# A minibinder for a RiboL-PSP-HEPN domain protein

The starting design is a 92-residue minibinder that lays its first two helices, and the loop between them, against a RiboL-PSP-HEPN domain-containing protein from Cyanophyceae.

Starting binder: EEHRDEHRIFLAILFEILFEFEEDAEDDLEEIEKGFVDPDDVIEFLEIEARFLLRFLKQNGDGREEYEEIKRFLKRILQKVKAALERAIRRG

Target: MSLQSFHRRKTKIDSLIDKAKTIDDIEINNDFARYITVRISGLIEVTVRECYDQYTSGKAAPDVHRYVRRKLKRFQNPRVKDVIELARDFNEGWAVELEGIDLEVRDAVDSIVTIRHSVAHGGEQGVTLAKVEQYYQQVLKFLELIQRQCEIM

Folding the sequences together gives this model.
Amino acid sequence: MSLQSFHRRKTKIDSLIDKAKTIDDIEINNDFARYITVRISGLIEVTVRECYDQYTSGKAAPDVHRYVRRKLKRFQNPRVKDVIELARDFNEGWAVELEGIDLEVRDAVDSIVTIRHSVAHGGEQGVTLAKVEQYYQQVLKFLELIQRQCEIM
Amino acid sequence: EEHRDEHRIFLAILFEILFEFEEDAEDDLEEIEKGFVDPDDVIEFLEIEARFLLRFLKQNGDGREEYEEIKRFLKRILQKVKAALERAIRRG
Repeated sequence: MSLQSFHRRKTKIDSLIDKAKTIDDIEINNDFARYITVRISGLIEVTVRECYDQYTSGKAAPDVHRYVRRKLKRFQNPRVKDVIELARDFNEGWAVELEGIDLEVRDAVDSIVTIRHSVAHGGEQGVTLAKVEQYYQQVLKFLELIQRQCEIM
Repeated sequence: EEHRDEHRIFLAILFEILFEFEEDAEDDLEEIEKGFVDPDDVIEFLEIEARFLLRFLKQNGDGREEYEEIKRFLKRILQKVKAALERAIRRG
């Protein structure tokens, strides 16, 4: 896993947002907003798993790394609280730093999770593209913090 | 007119989304084979994306032939995912 992998996934989401902004039909625009939210939730999951996997790969013996990887496999659609609990298992200081993030960042991550849950169960929870873009920018701040903690830059 | 230009834009976006969907599915399959992700999580995520694409096609696909072509493409991707999942289950 690398920073290049994160940037590739980010570039795809950026492209989808840019394309969705060209659509004037409000129903279609809202559909894209929900779809992009799902893509952002995937970015969160994958980035967190890959950061901790890469960190462990650089620090632990192969059999310990394998154990961590199997535990990370179950880490899905996390709220900030879930990420804090995972971080605490690795490093108390990481968890404390995450506990101190801005409420706007916490709200954005948790909102992405809530909307994904709704969409996954066939719900049509409303979200505008503008709001999704706001959440996305805060999500990026959250992920950059985790990347720095795990020494991925 | 503007409606027809808007329709062509929507179709172009949809085809690009399908291309990205195929790339993402291939990446997800690779991660399943490596044991990095739970196959059930990948299935859930792909189902969400497939439902979106099918709903988008029903709402915006005035061209029936283009709709059928997109459906065939999506089915092909899902078959690739199914085959890879079966391999991952046998190995693991």

Hydrophobic side chains on both helices cover a patch around target I28, F32, Y35 and V38, while acidic ones pair with target K12, K19, R39 and R116. All structures and binding outcomes here come from computational prediction, and none has been measured. Each mutant makes one change to the parent sequence, meaning the best binder so far.

## Helix 2 and the central patch

Binder I48 rests against target V38 and A120. Could I48G cost the binder some of its grip? Yes, the predicted grip loosens, and the mutant finds no reliable placement on the target. Glycine probably both removes hydrophobic packing and makes the helix less stable.

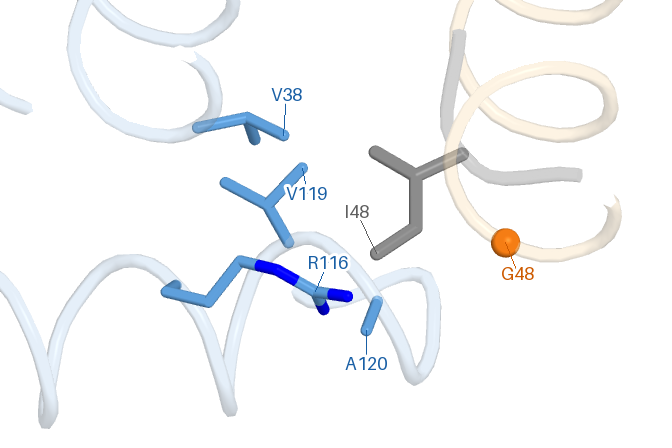
I48G beside target V38, R116, V119 and A120, with the old side chain in gray, the new residue in orange and the target's residues in blue. Dashes in these pictures mark polar contacts in a single prediction; the text goes by what most predictions agree on, which may be fewer bonds.

Binder R51 hydrogen-bonds to the backbone of target V119 and A120. Does R51I favour binding or disfavour it? The prediction disfavours it. The complex is too uncertain for contacts to be read, though a hydrophobic, β-branched side chain may be ill suited to this helical site beside polar backbone groups.

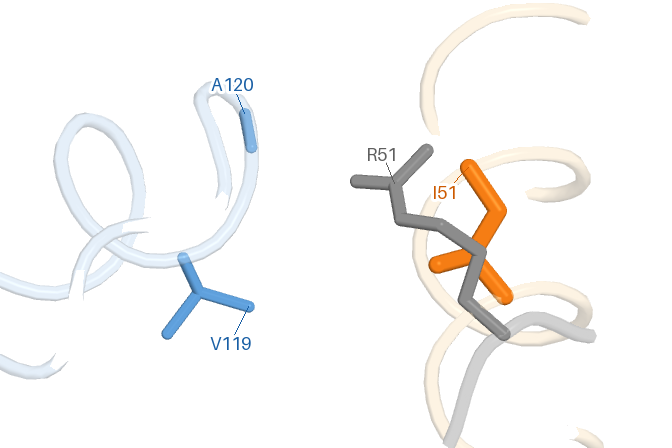
R51I beside target V119 and A120.

Binder R55 forms salt bridges with target D31 and E124 but lies near the positive target R34. Will R55Q let the binder engage more strongly? No, modelled binding is about as strong. Glutamine only grazes target E124, and binder E44 loses its bridge to target R116. Relief from repulsion may offset the lost attraction. Ties like this, along with losses, are not carried forward.

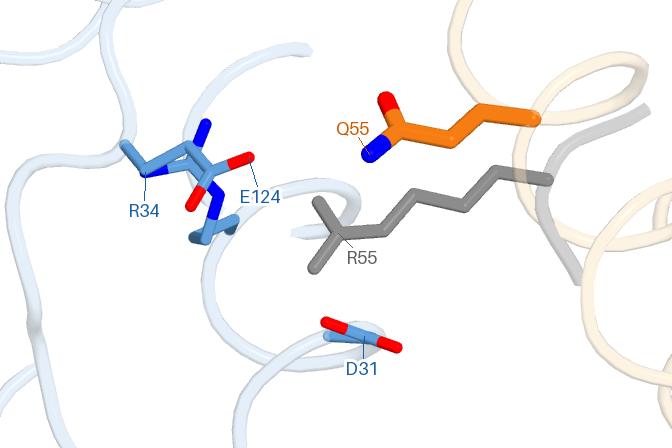
R55Q with target D31, R34 and E124.

Binder E49 lies against target Y35 and pairs with target R39. What is the impact of E49D on binding strength? Predicted strength decreases, and no dependable binding arrangement emerges. Aspartate keeps the charge but is one carbon shorter, which suggests that reach matters here.

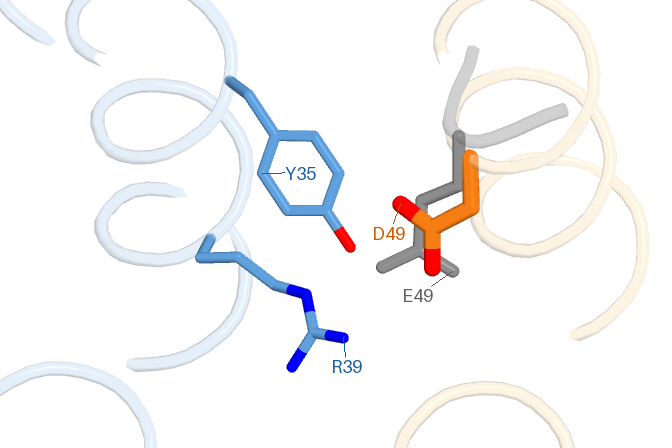
E49D beside target Y35 and R39.

With R51Q, which again replaces the arginine bonded to the backbone of target V119 and A120, does the binder become less sticky? No, it is predicted to be about equally sticky. Q51 makes no lasting contact, while binder D41 gains a salt bridge to target R49. The arginine's hydrogen bonds therefore seem dispensable, and the trouble with R51I more likely lies in isoleucine's shape or lack of polarity.

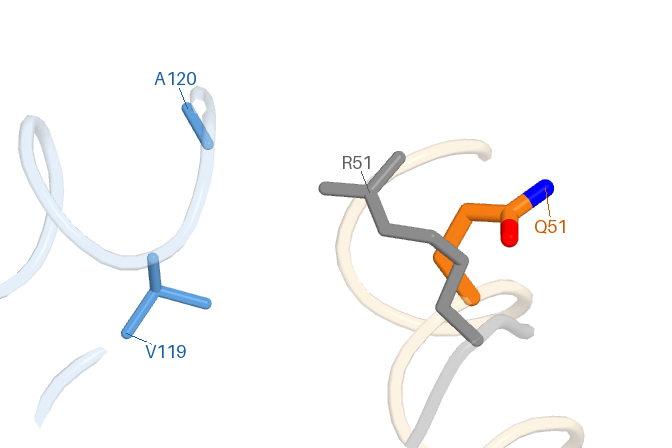
R51Q with target V119 and A120.

On helix 1, binder I17 nestles among target L16, F32 and Y35. Could I17V weaken the binder's hold? No, the computed hold stays much as before. Valine loses touch with target F32 but still meets target L16 and Y35, which is apparently enough. The parent sequence remains the starting design.

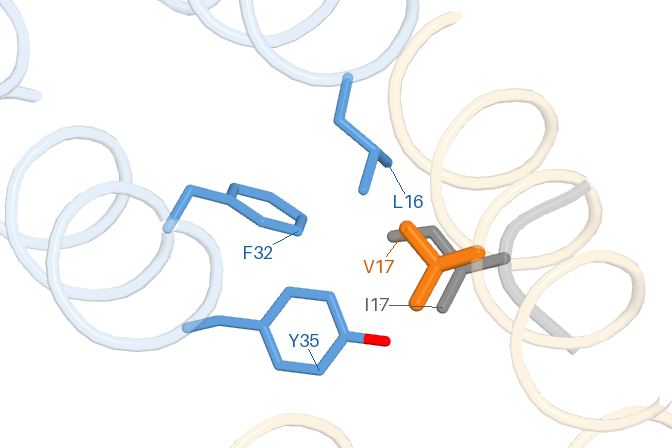
I17V among target L16, F32 and Y35.

## The loop and the ends of helix 2

In the loop, binder F36 leans on target R69. Does F36L help binding or hinder it? It helps in the prediction, and L36 joins the parent sequence.

Leucine settles against target R49, D53 and L72. Nearby, binder E31 gains a salt bridge to target R49, binder V37 packs against that same arginine, and binder K34 gains a backbone hydrogen bond with target R69. Binder D41 escapes the like charge of target E45, although it and binder E44 lose their bridges to target R116. The smaller side chain seems to let the whole loop seat itself better.

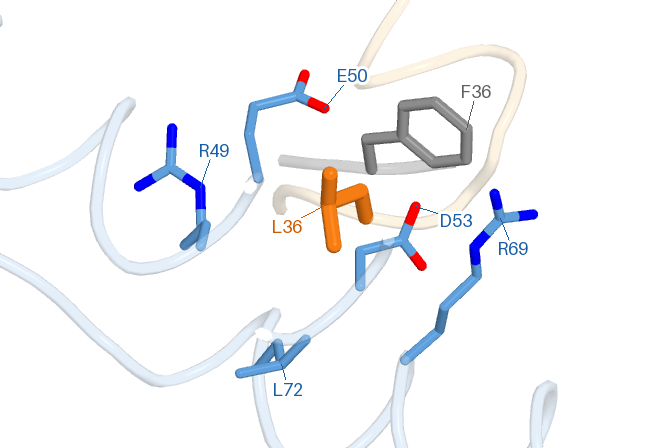
F36L with target R49, E50, D53, R69 and L72.

At the far end of helix 2, binder Q59 just brushes target D31 and E124. Will Q59H make the binder engage more strongly? No, it is expected to engage less strongly. Histidine finds no stable partner, and binder D41 again sits near the negative target E45. That repulsion may contribute, but the local contacts do little to explain the loss.

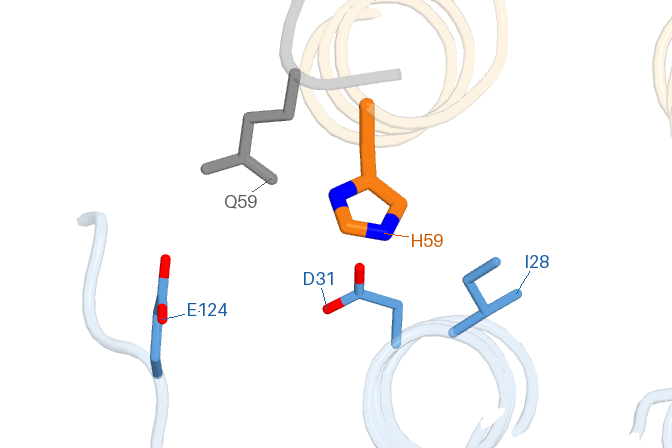
Q59H near target I28, D31 and E124.

Near the start of helix 2, binder D41 touches and hydrogen-bonds to target Q76. How does D41H affect binding strength? Computed strength increases, and H41 is carried forward alongside L36.

Histidine stays against target Q76 and now both packs with and hydrogen-bonds to target E45. Elsewhere, binder E31 comes into contact with target E50. The likely benefit is that a possible hydrogen-bond donor replaces a negative charge near a target glutamate, turning an awkward neighbour into a partner.

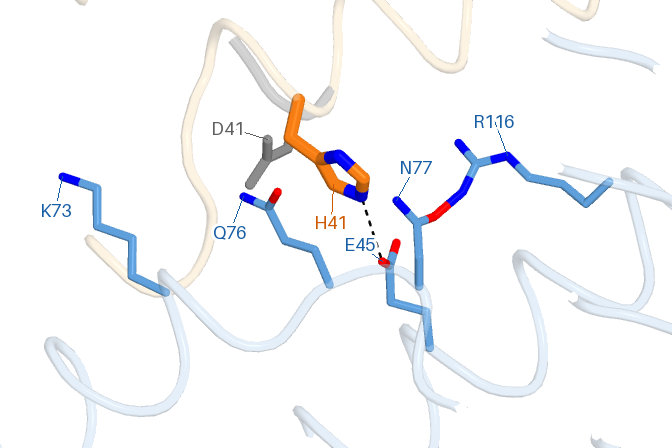
D41H with target E45, K73, Q76, N77 and R116.

## Helix 1 and the neighbouring aromatic patch

Binder D27 forms a salt bridge with target R8. Does D27E leave the binder less sticky? No, its modelled stickiness is about the same. The longer glutamate keeps target R8, adds a bridge to target R9 and hydrogen-bonds to target S5. However, binder D24 loses its bridge to target K12, as does binder R55 to target D31, so gains and losses may cancel.

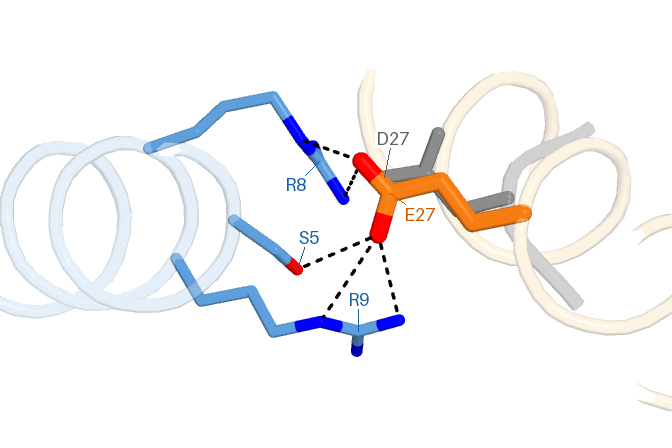
D27E beside target S5, R8 and R9.

On helix 2, binder F56 covers target I28, D31 and F32. Could F56I cost some grip? No, the predicted grip holds about steady. Isoleucine gives up target I28 but retains the others, and binder E23 now lies against target K12. An aromatic ring does not appear essential here.

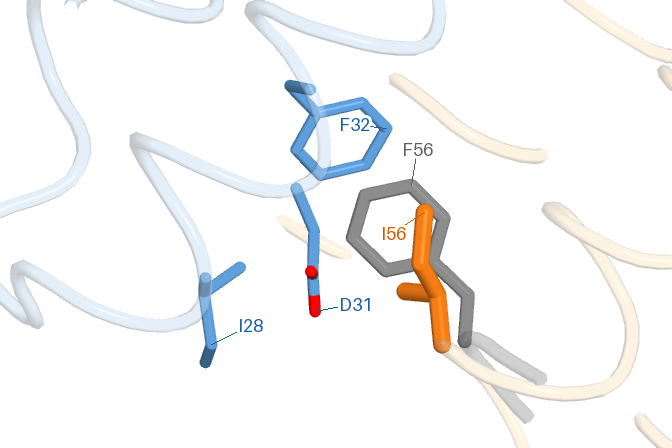
F56I with target I28, D31 and F32.

Binder E31 pairs with target R49 while pressing against the like-charged target E50. Does E31D favour binding or disfavour it? Neither, the model suggests. Aspartate loses the bridge and stays near target E50. Binder D24 and R55 also lose salt bridges, though R55 moves clear of target R34. The contacts alone do not explain why so little changes.

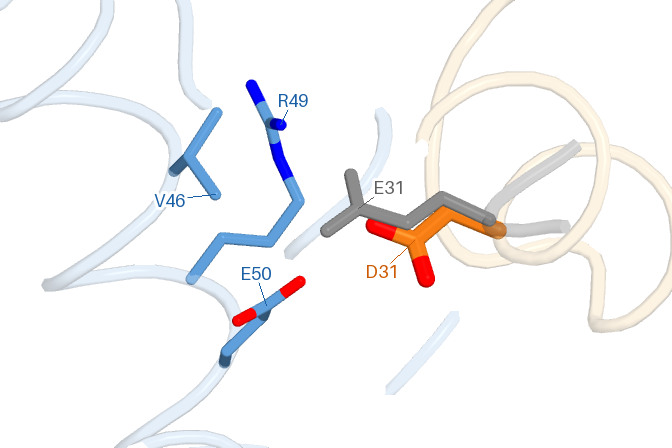
E31D beside target V46, R49 and E50.

Binder E16 hydrogen-bonds to target S15 and forms a salt bridge with target K19. Will the charge reversal E16K strengthen engagement? No, predicted engagement is about as strong. Lysine keeps the hydrogen bond and packs along target S15 and K19, while the bridges from binder E49 to target R39 and binder R55 to target D31 disappear. A long polar side chain may matter more at position 16 than the sign of its charge.

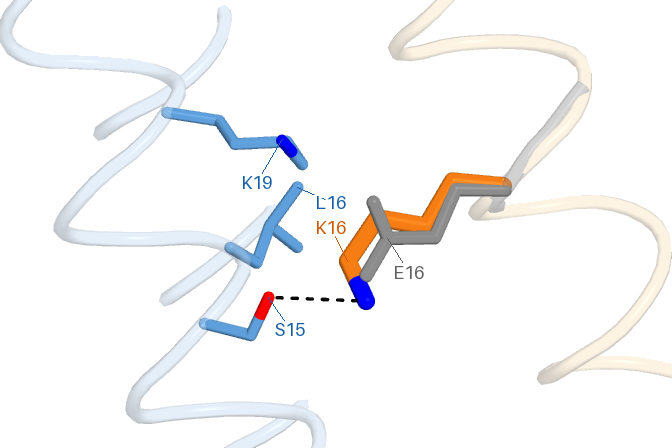
E16K with target S15, L16 and K19.

Binder I17 still sits among target L16, F32 and Y35. What does I17Q do to binding strength? Predicted strength increases, and Q17 enters the parent sequence with L36 and H41.

Glutamine keeps the packing against target L16 and Y35 and adds hydrogen bonds to target Y35 and R39. Binder L53 and F56 also close in on target Y35, and binder Q59 bonds to target D31, though binder E16 lets go of target S15. Valine keeps the same packing partners without any gain in the earlier parent sequence, so the amide is the probable advantage. It satisfies polar groups at the edge of a hydrophobic patch.

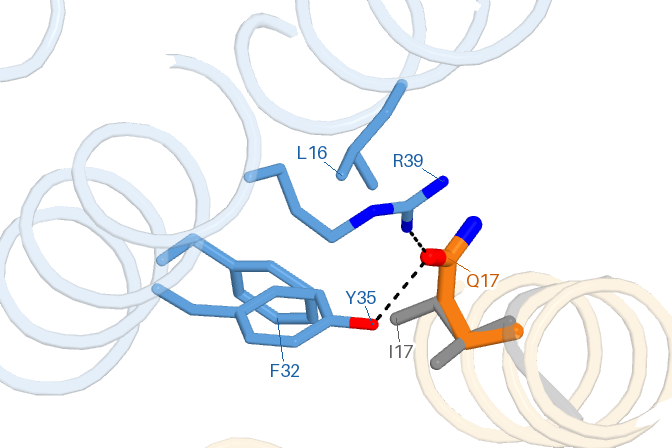
I17Q among target L16, F32, Y35 and R39.

## The rim of the interface and helix 3

In the loop, binder V37 rests on target R49. With V37A, does the binder become less sticky? No, it is computed to be about as sticky. Alanine only skims target R49 and K73, but binder L36 gains a backbone hydrogen bond with target R49, which may compensate.

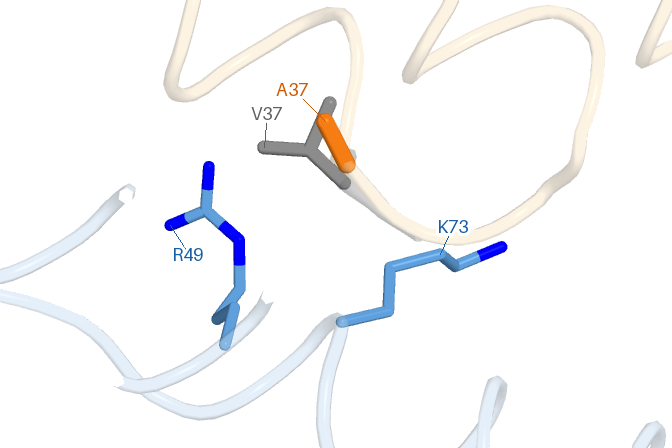
V37A near target R49 and K73.

Binder V81, on helix 3, has no regular contact with the target. Could V81I loosen the grip? No, the expected grip is much as before. Isoleucine also stays away from the target, consistent with the neutral result. Elsewhere, binder E23 gains a bridge to target R8 and binder L53 parts from target Y35.

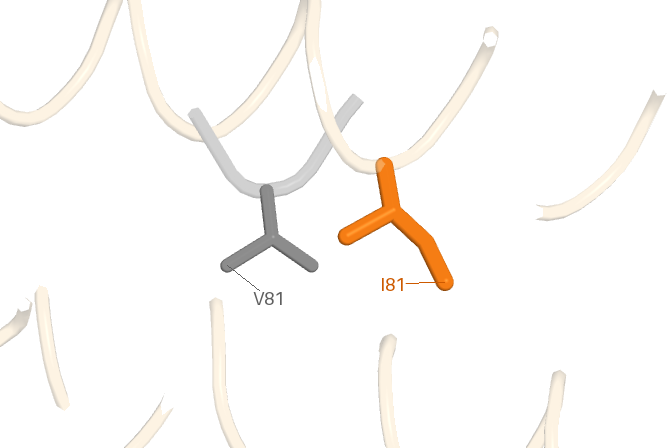
V81I, with no target residue close enough to be drawn.

Binder Q59 now hydrogen-bonds to target D31. In this setting, does Q59H help binding or hinder it? Neither, going by the prediction. Histidine preserves the bond and also meets target I28. The same change is unfavourable in the earlier parent sequence, where histidine finds no partner, so its effect seems to depend on how the rest of the binder sits.

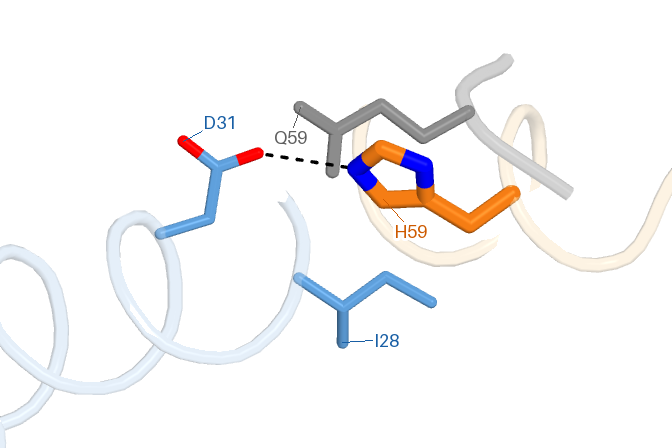
Q59H beside target I28 and D31.

At the end of helix 1, binder K34 makes only glancing contact with target R69. Will K34I let the binder engage more strongly? No, modelled binding is about level. Isoleucine does lie against target R69, but this peripheral contact apparently adds little, and K34 stays.

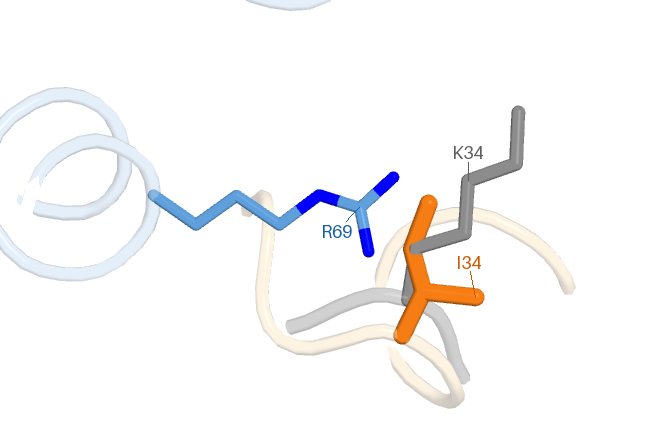
K34I beside target R69.

## The whole interface

The best design combines I17Q, F36L and D41H. It is predicted to bind far better than the starting design, with a confidently modelled interface.

Final binder: EEHRDEHRIFLAILFEQLFEFEEDAEDDLEEIEKGLVDPDHVIEFLEIEARFLLRFLKQNGDGREEYEEIKRFLKRILQKVKAALERAIRRG

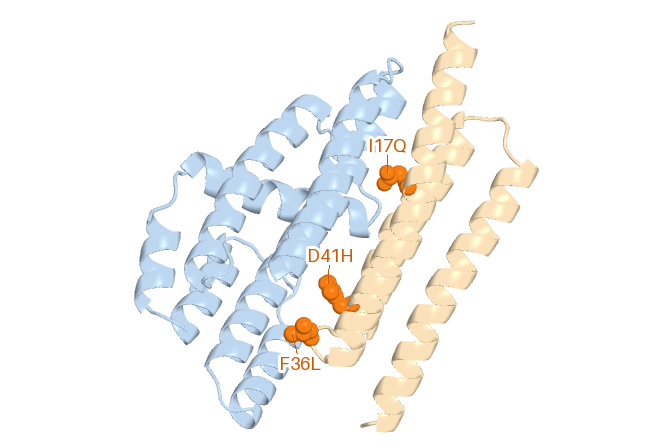
The final complex, with the target in pale blue, the binder in pale orange and the side chains changed by I17Q, F36L and D41H as orange spheres.

What does this target want from a binder? The predictions favour a hydrophobic centre, with binder F10, I13, F52, L53 and F56 around target F32 and Y35, and binder F45 and I48 over target V38. At binder position 17, they favour glutamine, which can both pack and hydrogen-bond. Around the loop, they prefer leucine to phenylalanine at 36, and histidine to aspartate at 41, facing target E45.

Acidic residues along helix 1 complement target R8, R9, K12 and R39, although individual salt bridges often come and go with little predicted effect. Positions 16, 27, 31, 34, 37, 55 and 56 each tolerate the alternative tried, and position 51 accepts a long polar side chain, either arginine or glutamine. The predictions argue against glycine at 48, shortening the glutamate at 49, isoleucine at 51, and histidine at 59 when it has no partner on the target.